# Designing a minibinder against ribosomal protein bL17

An arginine with a methionine next to it on a helix gave this site its character, pairing positive charge with a greasy surface. The target was large ribosomal subunit protein bL17 from an unclassified Chloroflexota bacterium, possibly just one domain of it, and the binder was a helical protein of 82 residues.

Target sequence: MKHKIQRRRFDMPTSQRMAMLRNLTTDVLKYGYVKTTEARAKELRRLVDRMITLGKKDNYESKKKASGFIYDKNTVKKLFIEIAPKYSDRNGGYTRVIKLPNRKGDDSKMARIELV

Starting binder: DERREERRRLLRELKEILAELERKGGNASEEELRKADQAAEDLLDVLEAADDDDDDEEYDDAFDVAIDIFLNVAFQYNYRQQ

All structures and binding outcomes here were computed, and none was measured. Each design was built from the best one so far, called the reference, and compared with it. The first reference was the starting binder, which could not be placed on the target with confidence.

## E30K

Following E30K, predicted binding was essentially unaltered. The edit reversed a charge on the binder's second helix, but neither version had a reliable placement, so there were no contacts to interpret. The starting binder remained the reference.

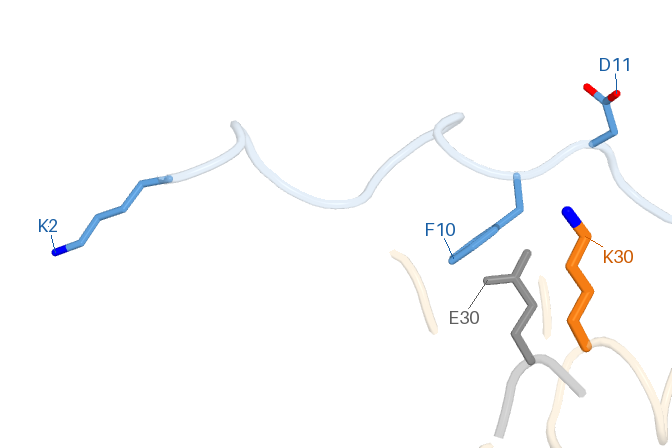
Binder edit E30K near target Lys2, Phe10 and Asp11, with the old side chain gray, the new one orange and target residues blue. The close-ups each come from a single predicted structure, whose polar contacts are dashed; the text follows the consensus of the predictions, so the two can differ.

## D60E/F63Y

Engineered into the reference, D60E/F63Y tightened predicted binding. A credible complex now emerged, with both edited residues of the third helix facing the target. Glu60 formed a salt bridge with target Arg46, and Tyr63 lay against target Glu43 and Arg46. Glutamate reaches farther than aspartate, and tyrosine adds a hydroxyl suited to charged surroundings, so either might have helped. Both edits were carried forward.

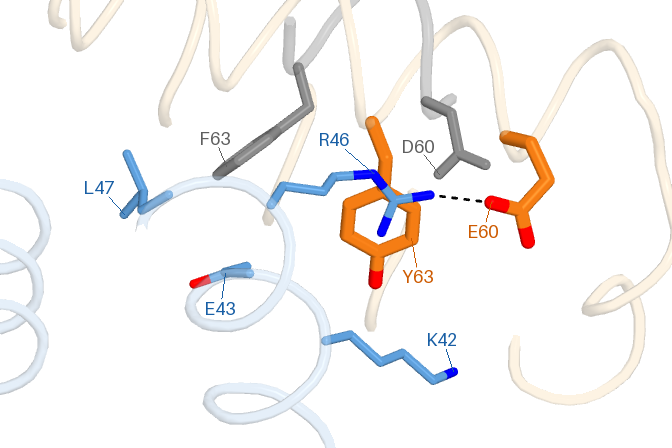
D60E/F63Y beside target Lys42, Glu43, Arg46 and Leu47.

## D45G

The D45G variant was predicted to be a far weaker binder. Asp45, on the second helix, had formed a salt bridge with target Arg17, and without it the binder had no dependable position. Glycine removes the charge and also tends to destabilize helices, and both effects may have contributed. The reference stood.

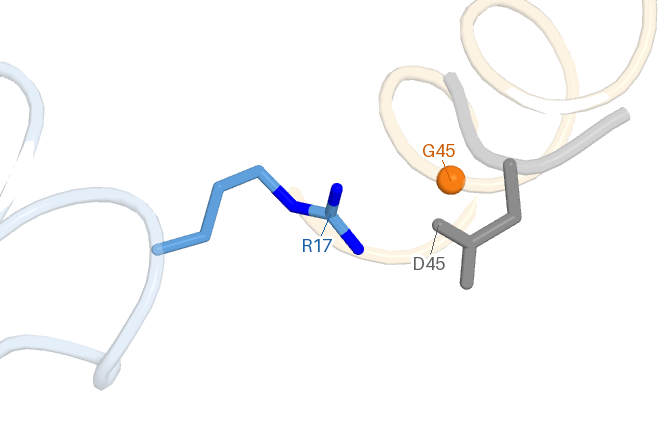
D45G with target Arg17.

## E48W/Y77F

For E48W/Y77F, modelled binding deteriorated sharply. On the second helix, Glu48 had paired with target Arg17 and Arg40 while resting on Ala39. On the third, Tyr77 had touched target Met12 and Pro13. The variant could not be docked reliably and was dropped. A bulky, neutral tryptophan between arginines was a plausible cause, although the lost tyrosine hydroxyl could not be excluded.

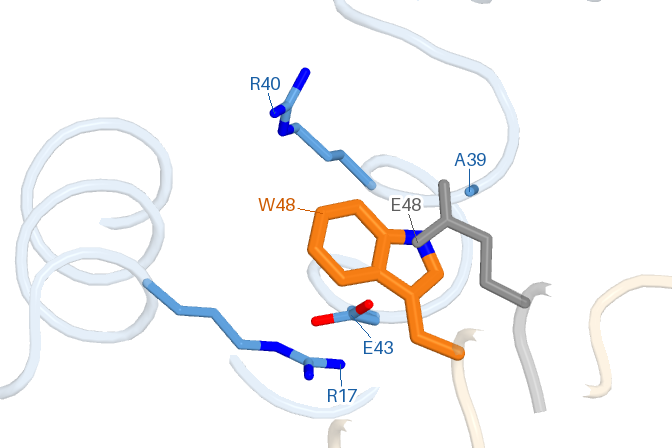
E48W among target Arg17, Ala39, Arg40 and Glu43.

## E48A

Following E48A, predicted binding was reduced. The placement again became uncertain, this time with only Glu48 changed. Alanine is small and favors helices, so crowding was an unlikely explanation. The loss of the carboxylate that paired with target Arg17 and Arg40 fitted both replacements tried here. Glu48 stayed.

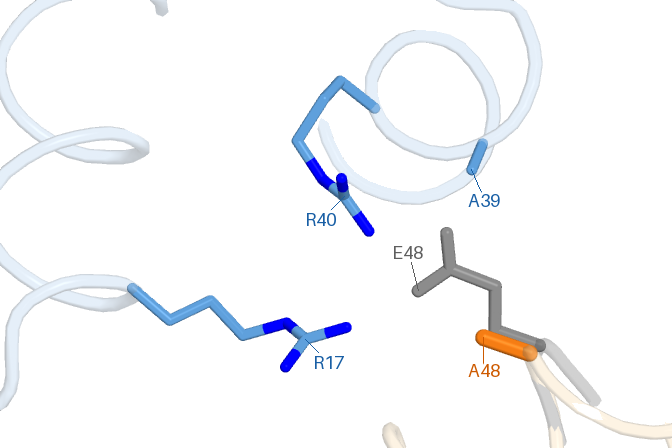
E48A, overlaid on the reference pose, with target Arg17, Ala39 and Arg40.

## E41K/F75V

Introducing E41K/F75V greatly loosened predicted binding. Glu41, on the second helix, had leaned on target Arg17, and Phe75, on the third, had covered target Met51 and Lys65. No trustworthy complex remained. Lysine may have been repelled by the arginine, and valine may have been too short to replace the ring. Neither edit was kept.

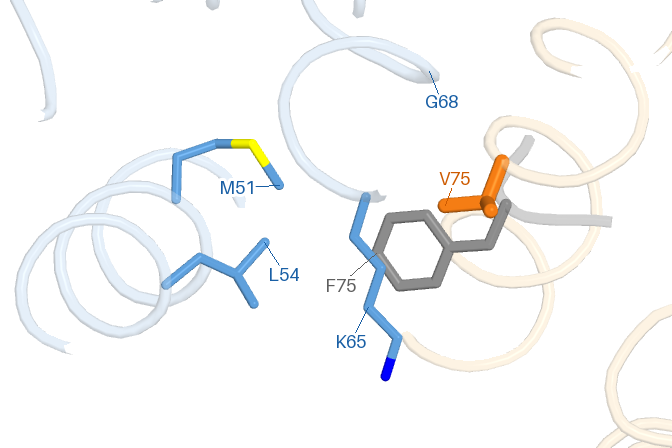
F75V, overlaid on the reference pose, with target Met51, Leu54, Lys65 and Gly68.

## R3L/V46K/F70L

The R3L/V46K/F70L variant was predicted to be a much stronger binder. Binder positions 3 and 46, on the first and second helices, had no persistent target contact before or after. On the third helix, Phe70 had touched target Arg17, Met18 and Leu21, whereas Leu70 touched only Met18.

The binder also shifted. Its loop residue Asp51 gained a salt bridge with target Lys109, its Asp64 settled against target Arg46, and its Asp53 came near the like charge of target Glu38. Binder Glu48 lost its pairing with target Arg17, and binder Glu60 and Tyr63 let go of target Arg46. The smaller leucine may have allowed a better overall fit, but no design separated its effect from the other edits. All three entered the reference.

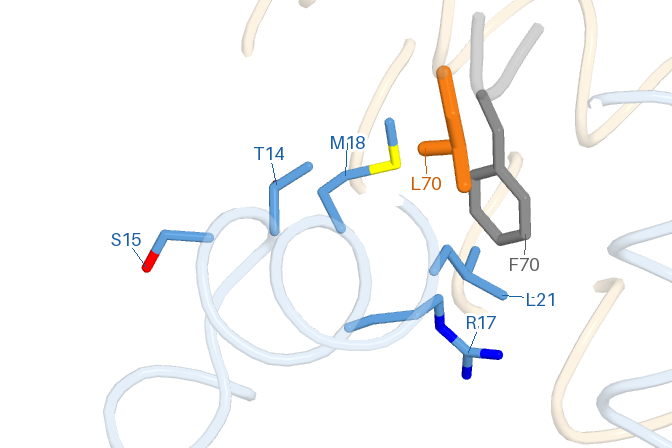
F70L near target Thr14, Ser15, Arg17, Met18 and Leu21.

## Y79E

For Y79E, modelled binding improved. Tyr79, late in the third helix, had made no lasting contact, and Glu79 sat near target Glu61, a like charge that did not explain the gain. Elsewhere, binder Phe75 regained contact with target Met51, and binder Asp53 moved away from target Glu38. Those adjustments, or extra negative charge facing a generally basic target, may have been responsible. This design became the reference.

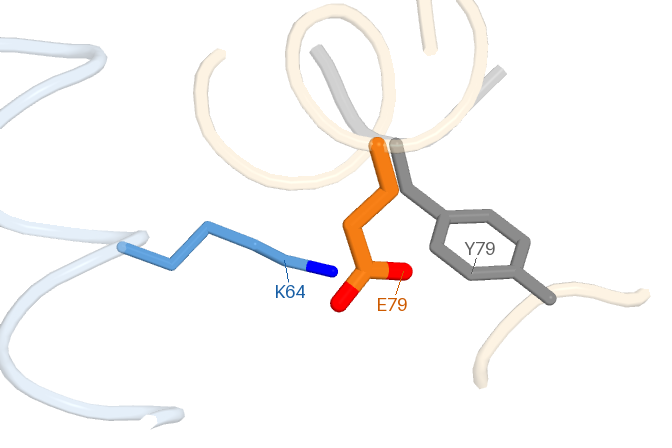
Y79E with target Lys64.

## E6P/L71F/N72A

Following E6P/L71F/N72A, predicted binding was greatly reduced. Leu71, on the third helix, had nestled among target Leu47, Arg50, Met51 and Phe69, while binder Glu6 and Asn72 had no stable contacts. The variant had no convincing placement and was discarded. Proline could have disrupted the first helix, and phenylalanine could have crowded Leu71's niche.

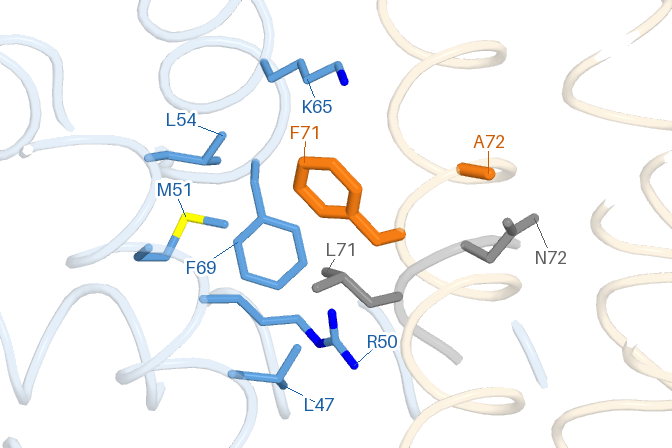
L71F/N72A near target Leu47, Arg50, Met51, Leu54, Lys65 and Phe69.

## L71F/N72A/Y77W

Built into the reference, L71F/N72A/Y77W markedly loosened predicted binding. Phe71 touched the same target residues as leucine had, Ala72 stayed clear of the interface, and Trp77 added target Phe10 to the existing Met12 contact. However, binder Phe75 lost target Met51. The larger ring at 71 might have displaced it, a helical turn away, though the edits were not separated. The reference was unchanged.

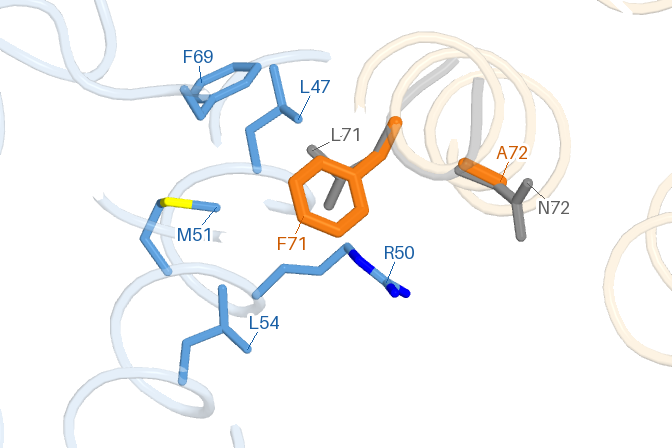
L71F/N72A near target Leu47, Arg50, Met51, Leu54 and Phe69.

## Y59L/R80L

The Y59L/R80L variant was the weaker binder in the prediction. Both positions lay on the third helix. Tyr59 had rested on target Lys42 and hydrogen-bonded to it, and leucine did neither. Leu80 reached target Phe10, where arginine had found no regular partner, but binder Phe75 again lost target Met51. The new hydrophobic contact apparently did not offset the losses, and both edits were left behind.

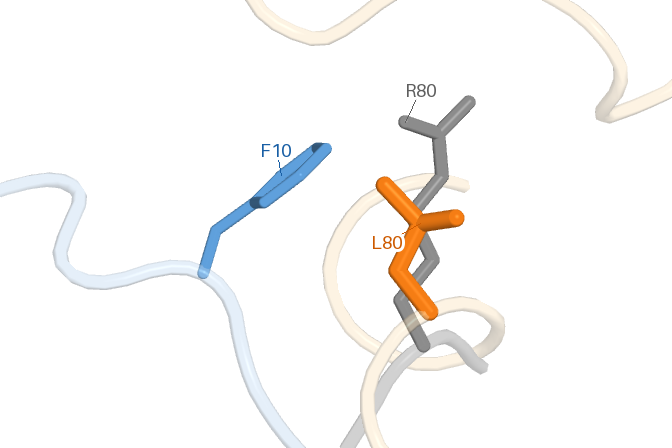
R80L with target Phe10.

## L33K/E41D/L44Y

For L33K/E41D/L44Y, computed binding deteriorated severely. All three edits fell on the second helix. Leu33 had only grazed target Met12, but Glu41 had hydrogen-bonded to target Ser15 and formed a salt bridge with Arg17, and Leu44 had fitted against target Arg17 and Glu43. The variant's position was unresolved, and it was set aside. Aspartate kept the charge but may have lacked the reach, while tyrosine may have been too large.

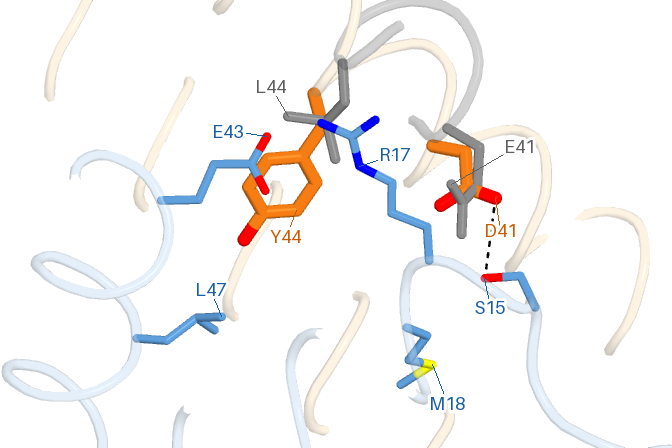
E41D/L44Y among target Ser15, Arg17, Met18, Glu43 and Leu47.

## E41S/Y59V/F75A

Following E41S/Y59V/F75A, predicted binding fell steeply. Ser41 still touched target Ser15 and Arg17 but could not form the salt bridge. Val59 lost target Lys42, and Ala75 lost target Met51 and Lys65.

As the binder moved, its Asp37 gained hydrogen bonds to target Ser15, while its Glu60, Asp64 and Ile67 lost contacts with target Arg45, Arg46 and Glu43, respectively. Shortening several interface side chains together probably removed too much support, and the reference held.

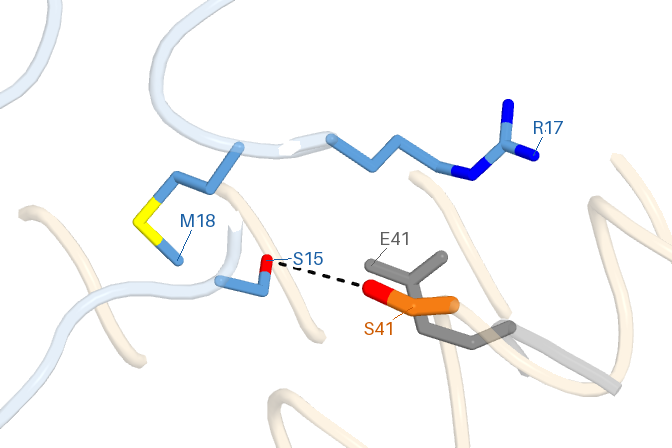
E41S with target Ser15, Arg17 and Met18.

## E41S/F75A/Y77W

Engineered into the reference, E41S/F75A/Y77W substantially loosened predicted binding. Ser41 only brushed target Ser15 and Arg17, Ala75 kept target Lys65 but lost Met51, and Trp77 touched target Pro13 as well as Met12.

The binder shifted, gaining contacts from its Arg34, Asp37 and Glu48 to target Pro13, Ser15 and Arg17, respectively. It lost its salt bridges to target Lys109 and Arg45, and its Leu44 left target Glu43. Retaining Tyr59 had not rescued the pairing of Ser41 and Ala75, though tryptophan complicated that comparison. The edits were not adopted.

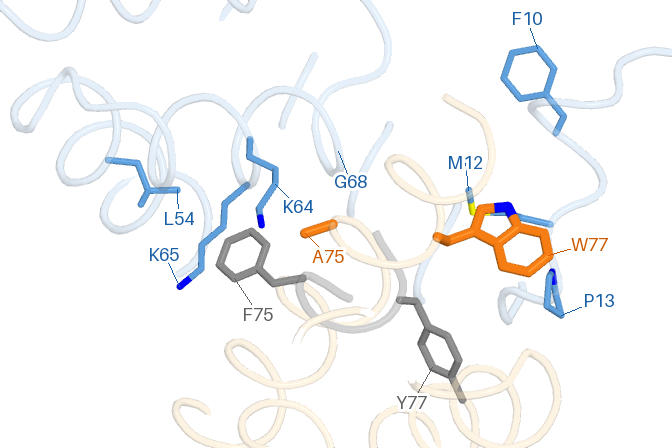
F75A/Y77W near target Phe10, Met12, Pro13, Leu54, Lys64, Lys65 and Gly68.

## L71F/Q81N

The L71F/Q81N variant was modelled as a weaker binder. Phe71 kept leucine's partners and added target Lys65, yet binder Phe75 once more lost target Met51. Near the end of the third helix, Asn81 skimmed target Phe10, where glutamine had made no consistent contact. With so modest a companion edit, suspicion fell on the bulk of Phe71. The reference was retained.

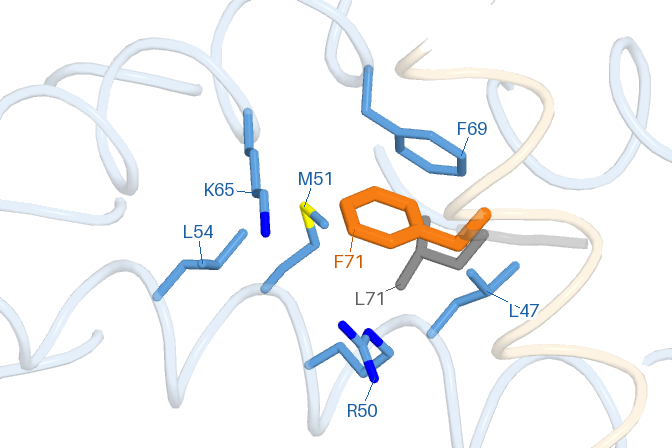
L71F among target Leu47, Arg50, Met51, Leu54, Lys65 and Phe69.

## E30L/E41S/L71F

For E30L/E41S/L71F, predicted binding deteriorated greatly. Leu30 lost the contact glutamate had made with target Phe10, and Ser41 kept only a faint touch on target Arg17. Phe71 exchanged target Leu47 and Arg50 for Leu54 and Lys65. Binder Val73 and Ala74 gained target Met18 and Phe69, respectively, but binder Phe75 lost target Met51. The poorer fit probably reflected both lost polar contacts and rearranged packing, and the design was not kept.

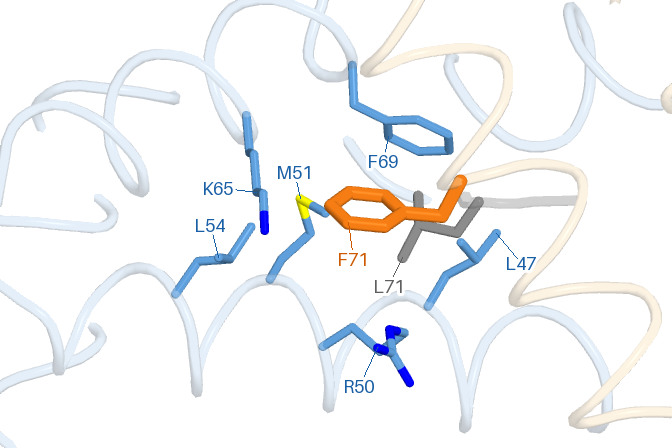
L71F with target Leu47, Arg50, Met51, Leu54, Lys65 and Phe69.

## What the target wanted

The best design was the reference established by Y79E, carrying R3L/V46K/D60E/F63Y/F70L/Y79E. It had a confidently modelled interface and was predicted to bind far better than the start.

Final binder: DELREERRRLLRELKEILAELERKGGNASEEELRKADQAAEDLLDKLEAADDDDDDEEYEDAYDVAIDILLNVAFQYNERQQ

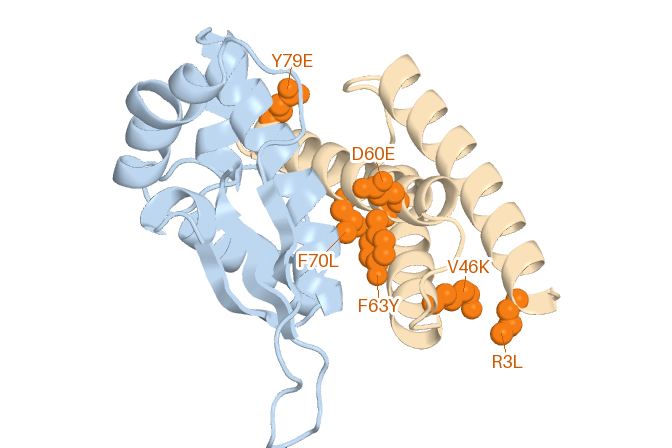
The final complex, with the target pale blue, the binder pale orange and side chains that differ from the start as orange spheres.

The predictions favored acidic binder residues facing the target's basic ones. Glu41 and Asp45 paired with target Arg17, Glu48 with Arg40, Asp51 with Lys109, Glu60 with Arg45, and Asp64 and Asp68 with Arg46. Single edits supported Asp45 and Glu48 most directly, and also favored Glu79, although it formed no salt bridge.

Between those charges, the models favored medium-sized aliphatic side chains: binder Leu44 against target Arg17 and Glu43, Ile67 against Glu43, Arg46 and Leu47, Leu70 on Met18, and Leu71 among Leu47, Arg50, Met51 and Phe69. Aromatic rings suited the flanks, with binder Tyr59 and Tyr63 at target Lys42, Phe75 on Met51 and Lys65, and Tyr77 on Met12.

The predictions argued against removing the acids at binder positions 45 and 48. Replacing Glu41 or Tyr77, enlarging Leu71, and shrinking Tyr59 or Phe75 also consistently accompanied weaker predicted binding, though always alongside other edits. New contacts were a poor guide when established ones were lost in exchange.